User: The target is Polymer-forming cytoskeletal, from Euryarchaeota.

Target sequence: MGLFGGSSEKDEKLNILTQNLEEIEKENRALKMQLKVYEEEYENIEIIKEKFEKITRENQDFMGKLKEAEDKYREVEERTHDVIKEISEERDKYKGELNNERSKEIIEIRQKEELIEDVQRELERVKSINEELNRQMEETERGKVIVLDAFEKDIEISEGVIVKGGLKTKENVKIENDALVKGDIIAGKNVTLGDRTTVQGAVKCDGSLIMGEEAEIREEIFAGNAFISNGSVIPVSIKTTGDIKGGERIKIGGEFIAGGDVFLGSEAIIKTKLEANGNVSIGENSKVMKDLVSDGDVILGANSDAKTIKAKGNVTIGHNCNVSKILSDGSVTLMDGTHIIEGIEYRGSIKIGGGVTLEGTIRTKDRGIEF

Starting minibinder: SEAEELRRKALNFLRFLRYILEKGVGGVPLEEIRESLRASAENIAREMRKVASPEEVEAFMRAVEEIFS

In silico complex, binder last:
């Protein structure tokens, strides 16, 4: 036991120490694994913290952008409200003045109706006299209308000549100043009328009609293009396949149909509907007594009157105009002092000058859907 | 055809533009006329891009800018 116990006791202690070391190493490995797990959790927390900070910054940025959008919306809303209020106040102010003006207009209309009745009585008297004179002329002159047919040659009528019949050619007709043609003019090319000429019949040409100053064509007109100088009168109708270009003080009493553009100067009087497949420009102090229809833009000069303006393009109205209604597939611009009685429909933008009176509704054709 | 109609409209517009800028319209400021007609030119060009070649659209816009200059 003494010598053997020393060696045997030492071997047992070594075995216990070896087992304890193995257990300590096992615990150490377990603790290291647990520490590694905590380190990974800490790294994950830092990643989450970074993501949270990023989201917080992005949220603050979005909140700032939202605030900006809200401020802009509120600003627009305030401007819109202010504009509506200003228009409403101006409208109320002018309602009283308008009632007074309407009373004055009614009186003026009654006075004009009396004048019209007087003129109509005078017209009947003149008609009776003309019928008697025509009967006397027929008995004296055997008055049949004779058509001069020049076939393939130009016709030229000298200054001041009276043609008692009609004119026909496949070529041009030229009527010098102060001439009178009692019948129709039919030309295969151009018709040119000098100043102060009168055609009592119709004019039909395949080319251009050129009218001098103070000329008159008393029946219908069919032409390619028409060029109408100052003061000329078309009491019945004009139809062109191309453009109509007129000077100042043009009067058109019947149908007005252009296959192209229409240009009229100041003081134009169009007693019926104006229709154009192109653009329309009408000078100041003009009156279109019925609708104005254009497949293009419409520009109306200052102090002019129209009923409904219907355009596929933009509509621009000068100062102090009176227009019933505007129907535009484009933008509308109203200069100062203009009065719109029934309303505006438009597709583009609208500009309204100072002192404009709007009594009807303003409505966009597209913005209700896009909003 | 739709392309032919639009070409005719573009040519008519160039003639109308040249005439109106030269003559003016009484009681309408020239700047308002220029602004409105420039907008119309841009609308015509937009429609032309749908049916016409880029070269035709470019030629139209060059003509417009030349008239405005």
């Amino acid at each position: 036991m003494g010598l053997f116990g020393g060696s045997s006791e030492k071997d047992e202690k070594l075995n216990i120490l070896t087992q304890n070391l193995e257990e300590i190493e096992k615990e150490n490995r377990a603790l290291k694994m647990q520490l590694k797990v905590y380190e990974e959790e800490y790294e994950n927390i830092e990643i989450i913290k970074e993501k949270f900070e990023k989201i917080t910054r992005e949220n603050q940025d979005f909140m700032g952008k939202l605030k900006e959008a809200e401020d802009k919306y509120r600003e627009v809303e305030e401007r819109t409200h202010d504009v509506i209020k200003e228009i409403s106040e101006e409208r109320d102010k002018y309602k009283g003045e308008l009632n007074n003006e309407r009373s004055k207009e009614i009186i003026e209309i009654r006075q004009k109706e009396e004048l019209i009745e007087d003129v109509q009585r005078e017209l009947e008297r003149v008609k009776s006299i003309n019928e008697e004179l025509n009967r006397q002329m027929e008995e004296t002159e055997r008055g049949k209308v004779i058509v001069l047919d020049a076939f393939e040659k130009d016709i030229e009528i000298s200054e001041g000549v009276i043609v008692k019949g009609g004119l026909k050619t496949k070529e041009n007709v030229k009527i010098e100043n102060d001439a009178l043609v009692k019948g129709d003019i039919i030309a295969g090319k151009n018709v040119t009328l000098g100043d102060r000429t009168t055609v009592q019949g119709a004019v039909k040409c395949d080319g251009s009609l050129i009218m001098g100053e103070e000329a008159e064509i008393r029946e219908e007109i069919f032409a390619g293009n028409a060029f109408i100088s100052n003061g000329s009168v078309i009491p019945v109708s004009i139809k062109t396949t191309g453009d109509i270009k007129g000077g100042e003080r043009i009067k058109i009493g019947g149908e007005f149909i252009a296959g192209g553009d229409v240009f009229l100067g100041s003081e134009a009087i169009i007693k019926t509907k104006l229709e154009a497949n192109g653009n329309v420009s009408i000078g100041e102090n003009s009156k279109v007594m019925k609708d104005l229809v254009s497949d293009g833009d419409v520009i109306l000069g200052a102090n002019s009157d129209a009923k409904t303006i219907k355009a596929k393009g933009n509509v621009t109205i000068g100062h102090n105009c009176n227009v019933s209604k505007i129907l535009s597939d484009g933008s509308v611009t109203l200069m100062d002092g203009t009065h719109i009685i029934e309303g505006i429909e438009y597709r583009g933008s609208i500009k309204i000058g100072g002192g404009v009176t709007l009594e009807g509704t303003i409505r966009t054709k597209d913005r209700g859907i896009e909003f | 055809s739709e392309a032919e109609e639009l070409r005719r409209k573009a040519l008519n517009f160039l003639r109308f533009l040249r005439y109106i800028l030269e003559k003016g319209v009484g009681g309408v400021p020239l700047e308002e006329i220029r602004e409105s007609l420039r907008a119309s030119a841009e609308n015509i060009a937009r429609e032309m891009r749908k049916v016409a070649s880029p070269e035709e659209v470019e030629a139209f816009m060059r003509a417009v800018e030349e008239i405005f200059s």

Advisor: All structures and binding changes here are computed predictions for each variant, not measurements.

User: What does N12R+I20V do to the binder?

Advisor: In helix 1, N12 grazes target D261 and N279, while I20 rests on target F263. The mutant far outperforms the start in silico and becomes the running best. R12 lies against D261, V20 still meets F263, and binder Y19 gains contact with target K245. Arginine's charge may suit the acidic D261, but neither edit can be credited alone.

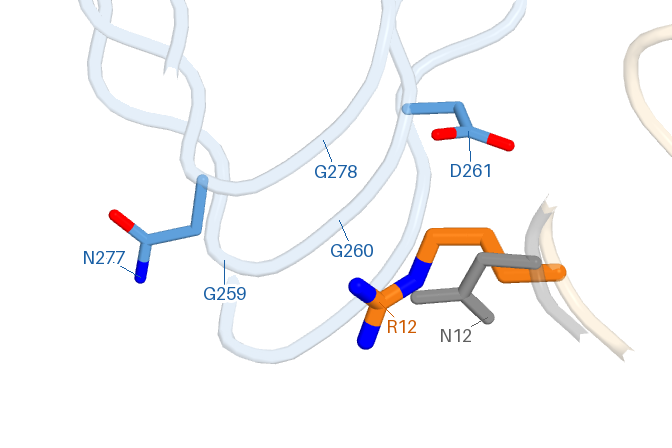
N12R near target G259, G260, D261, N277 and G278, with the old side chain gray, the new orange and target residues blue. Throughout, dashed lines are the polar contacts of just the one model drawn; only those that persist from model to model count as bonds in the text.

User: What about adding E32V?

Advisor: E32, in helix 2, touches target M335 and forms a salt bridge with target K351. This mutant outperforms the running best in silico, so the edit is kept. V32 gives up the bridge but stays against M335, suggesting that nonpolar contact with methionine matters more here than pairing charges.

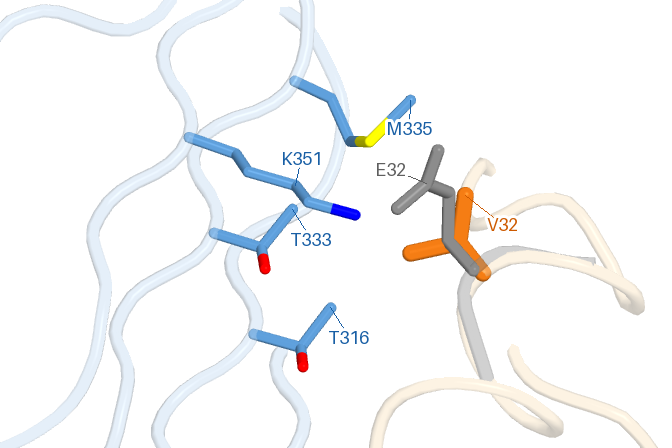
E32V beside target T316, T333, M335 and K351.

User: And S40L+V64I?

Advisor: S40, in helix 2, hydrogen-bonds to target D297 and N314, while V64, in helix 3, has no lasting target contact. In silico the pair underperforms the running best by a wide margin and is dropped. No reliable pose emerges. Leucine cannot make serine's side-chain hydrogen bonds, a plausible cost, though V64I may contribute.

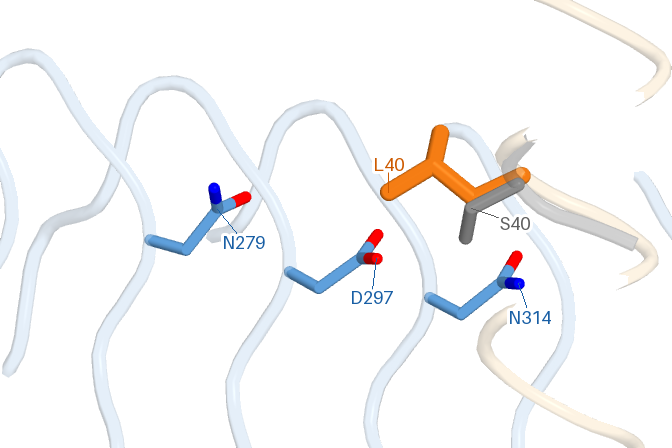
S40L laid onto the earlier pose, near target N279, D297 and N314.

User: How does A10Y+E47Q fare?

Advisor: Neither A10 in helix 1 nor E47 in helix 2 steadily touches the target. The mutant underperforms in silico, and the running best stands. The new residues make no steady contact either, so the interface contacts do not explain the result.

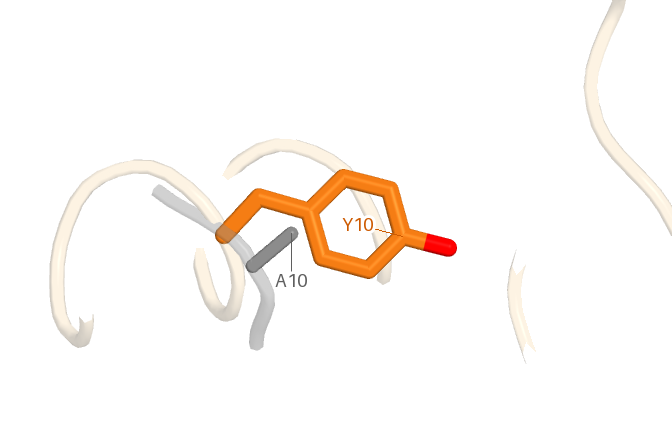
A10Y, with no target residue close enough to draw.

User: What happens with P29V?

Advisor: P29, in the binder's loop, leans on target M335. With valine there, the design heavily underperforms the running best in silico, so proline stays. The binder cannot be placed with confidence. Since valine is also nonpolar, proline's ring and its restraint on the backbone are probably what matter.

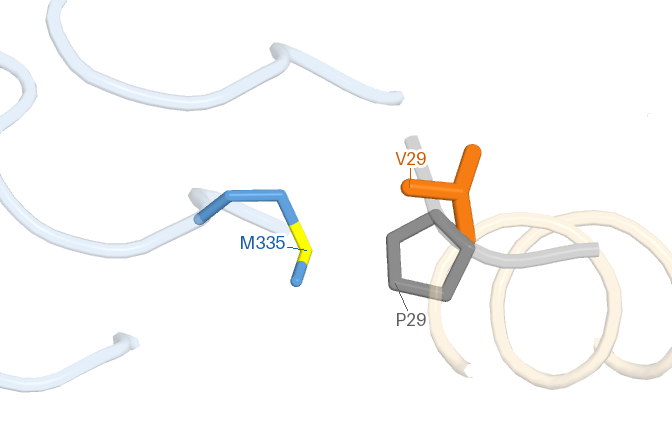
P29V laid onto the earlier pose, beside target M335.

User: What about V20L+I33L?

Advisor: V20 sits against target F263, and I33, in helix 2, brushes target I299. The mutant greatly underperforms the running best in silico and is set aside. L33 settles against I299, but L20 leaves F263 and only skims target S281 and I299. Both edits preserve hydrophobicity, so side-chain shape seems important at one or both sites.

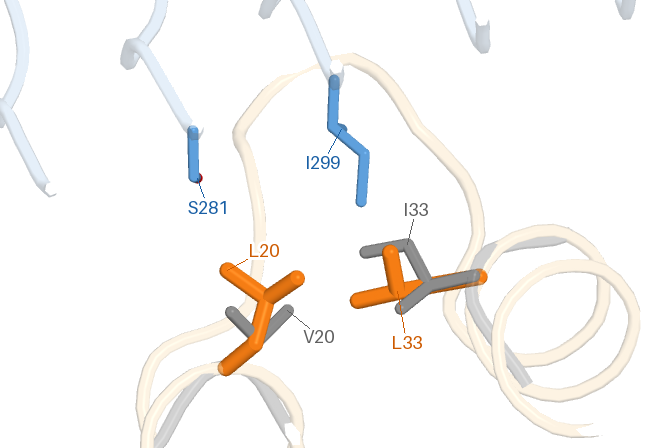
V20L+I33L near target S281 and I299, with the old binder laid onto the new pose.

User: And F16W+G27N?

Advisor: F16, in helix 1, spreads across target D261, F263, N279, V280, S281 and I299. Loop residue G27 shares a backbone hydrogen bond with target H319. In silico, this mutant falls far below the running best and is dropped. Its pose is uncertain. Tryptophan may be too bulky for the patch, or the loop may need glycine's flexibility.

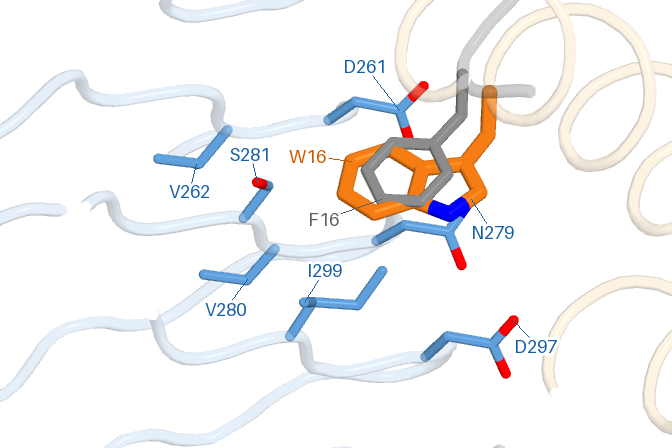
F16W among target D261, N279, V280, S281 and I299.

User: What does V25A do?

Advisor: V25, in the loop, nestles against target I299. The edit leaves the design sharply underperforming the running best in silico, so valine is retained. A25 makes only glancing contact with target S281, I299 and G301, and binder G27 loses its bond to target H319. Valine's bulk probably both covers I299 and positions the neighboring backbone.

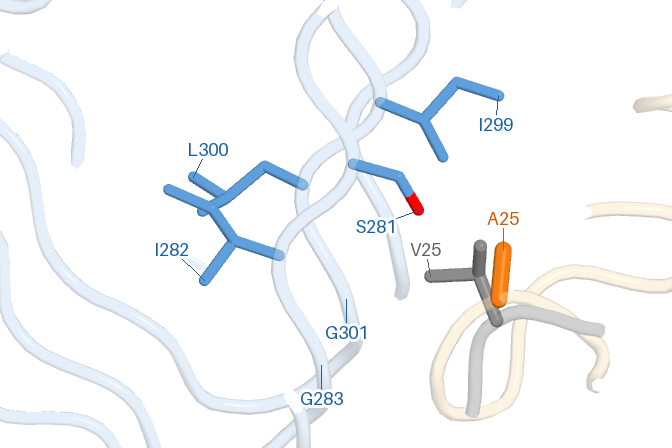
V25A near target S281, I299 and G301.

User: How about V20S+V28H?

Advisor: V20 contacts target F263, while loop residue V28 lightly touches target I299, L300, G301, T316 and G318. The running best far outperforms this mutant in silico and stays in place. No dependable pose is predicted. Either edit could hurt by putting a polar group beside nonpolar target side chains.

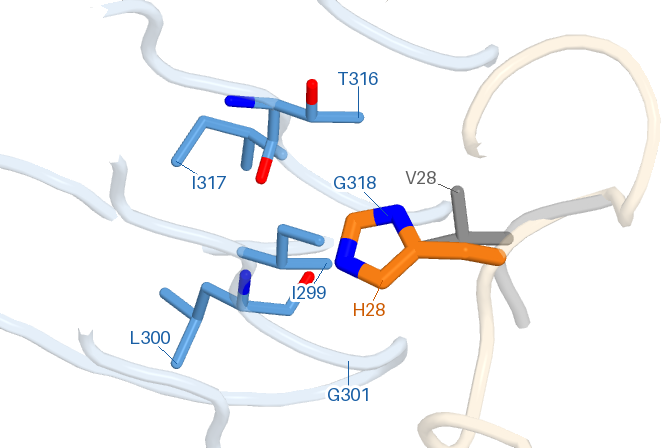
V28H laid onto the earlier pose, near target I299, L300, G301, T316 and G318.

User: What comes of F16E+G27E?

Advisor: F16 covers the patch around target F263 and I299, and G27 bonds to the backbone of target H319. The pair underperforms the running best severely in silico and is discarded. Its placement is unresolved. Burying a negative charge near target D261 could be costly, as could adding a side chain at binder position 27.

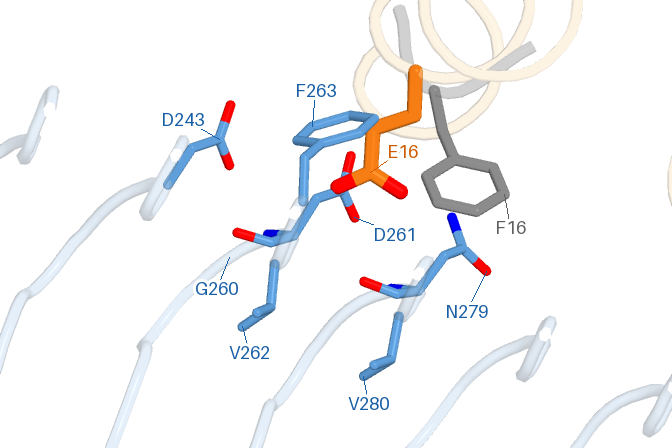
F16E laid onto the earlier pose, near target D261, F263, N279 and V280.

User: And R12S+S40N?

Advisor: R12 lies against target G260 and D261, and S40 bonds to target D297 and N314. In silico the mutant strongly underperforms the running best, so neither edit is kept. The pose shifts: S12 hydrogen-bonds to D261, while N40 touches and bonds to D297 but misses N314. Binder V32 gains contact with target T333 and binder S36 adds a bond to N314, but binder F16 loses D261. The new contacts apparently fail to compensate for the old fit.

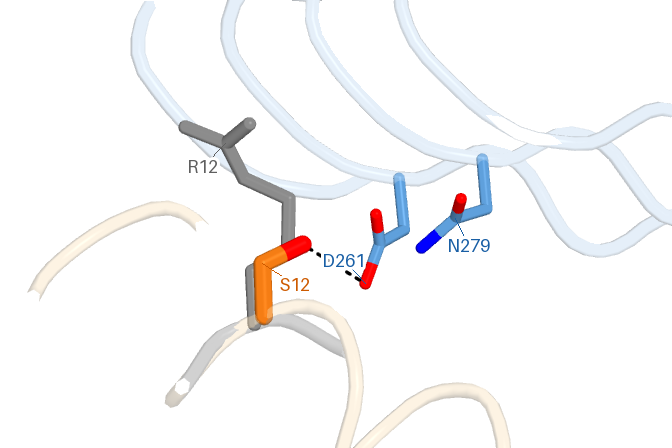
R12S near target D261 and N279, with the old binder laid onto the new pose.

User: What about G26P+S36R?

Advisor: Loop residue G26 makes a backbone hydrogen bond with target A302. S36, in helix 2, has a backbone hydrogen bond with target N314 and also bonds to target T316. This mutant far underperforms the running best in silico and is dropped. P26 meets target E284 but loses A302, while R36 keeps N314 and trades T316 for target S331. Proline's rigidity and missing amide hydrogen may disrupt the backbone pairing, though arginine's bulk could also matter.

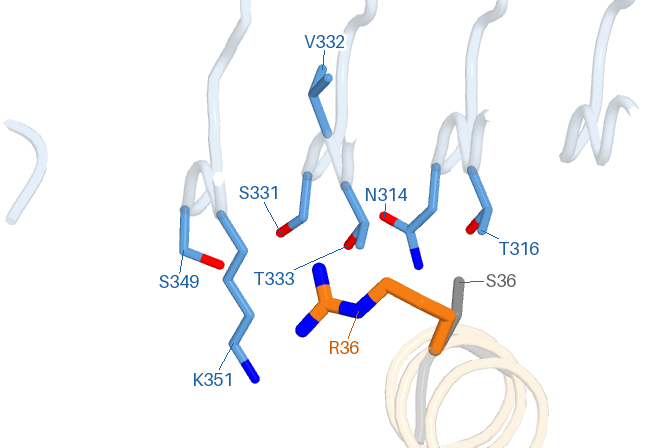
S36R near target N314, T316, S331 and T333.

User: How does F16Q+V25Y do?

Advisor: F16 and V25 both touch target I299, with F16 also covering the patch around target F263. By a large margin, the mutant underperforms in silico, leaving the running best unchanged. There is no trustworthy pose to inspect. Glutamine may be too polar to replace the ring, and tyrosine too large for valine's place.

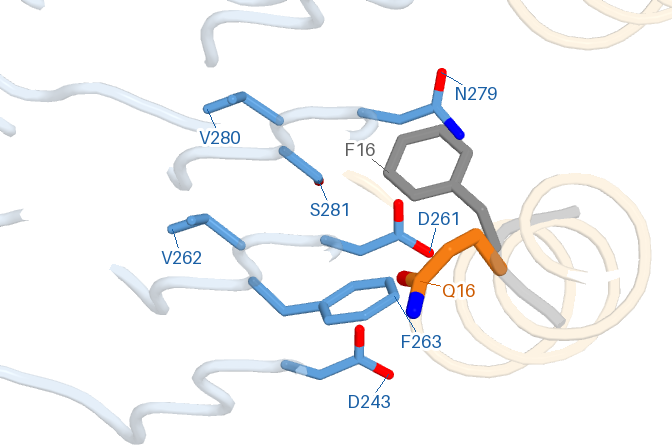
F16Q laid onto the earlier pose, near target D261, F263, N279, V280 and S281.

User: And G26I+V32S?

Advisor: G26 pairs with the backbone of target A302, and V32 rests on target M335. The mutant underperforms the running best in silico and is not kept. I26 preserves the A302 bond and touches target E284, while S32 hardly reaches M335. Binder V28 gains contact with target T316, and binder S36 adds a bond to target N314. Reduced nonpolar contact with M335 would fit the E32V result, but G26I may share responsibility.

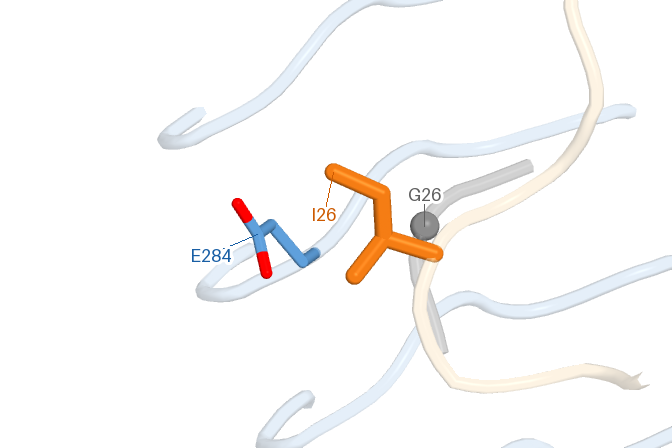
G26I beside target E284.

User: What does R15N+A39E do?

Advisor: R15, in helix 1, forms a salt bridge with target D243, and A39, in helix 2, just brushes target N314. In silico, the mutant outperforms the running best and replaces it. N15 has no steady target contact, while E39 hydrogen-bonds to target S331. The new bond may outweigh the lost bridge, although the two edits' effects cannot be separated.

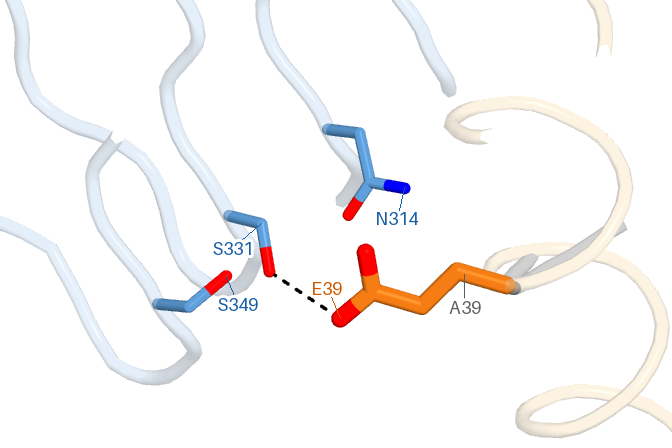
A39E near target N314, S331 and S349.

User: Which design ranks highest overall?

Advisor: The one carrying N12R+R15N+I20V+E32V+A39E. It far outperforms the start in silico, and its interface is predicted with confidence.

Its sequence: SEAEELRRKALRFLNFLRYVLEKGVGGVPLEVIRESLRESAENIAREMRKVASPEEVEAFMRAVEEIFS

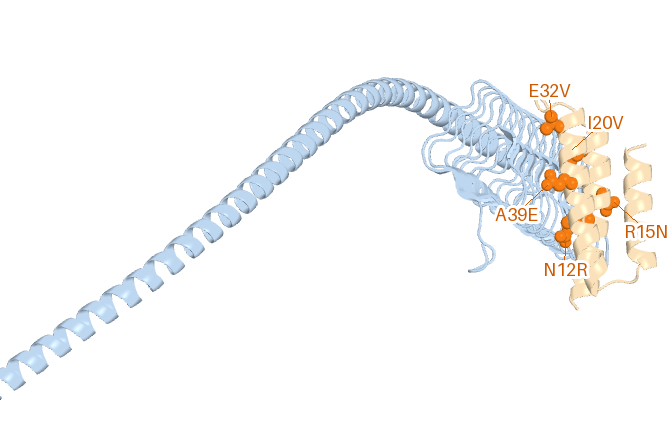
The whole final complex, with the target pale blue, the binder pale orange and side chains that differ from the start as orange spheres.

User: What does this target want from a binder?

Advisor: The predictions favor well-fitted nonpolar side chains over target F263, I299 and M335. Binder F16 spans the first two, Y19 adds a ring at F263, V25 and L37 cover I299, and P29 and V32 meet M335. Single edits support valine at 25 and 32 and proline at 29, whereas the case for F16 and V20 rests on paired edits.

Around this core, they favor binder glycines at 26 and 27, bonding to the backbone of target A302 and H319, and small polar serines at 36 and 40, bonding among target D297, N314 and T316. The top design also sets binder R12 against target D261, binder E35 against target K351 and binder E39 against target S331.

They disfavor shrinking binder V25 or swapping P29 for valine. With less certainty about each edit's share, they also disfavor polar or larger residues at 16, leucine or serine at 20, replacing the loop glycines, and enlarging S36 or S40. A salt bridge need not always be preserved, since designs lacking those from binder positions 15 and 32 rank higher in silico.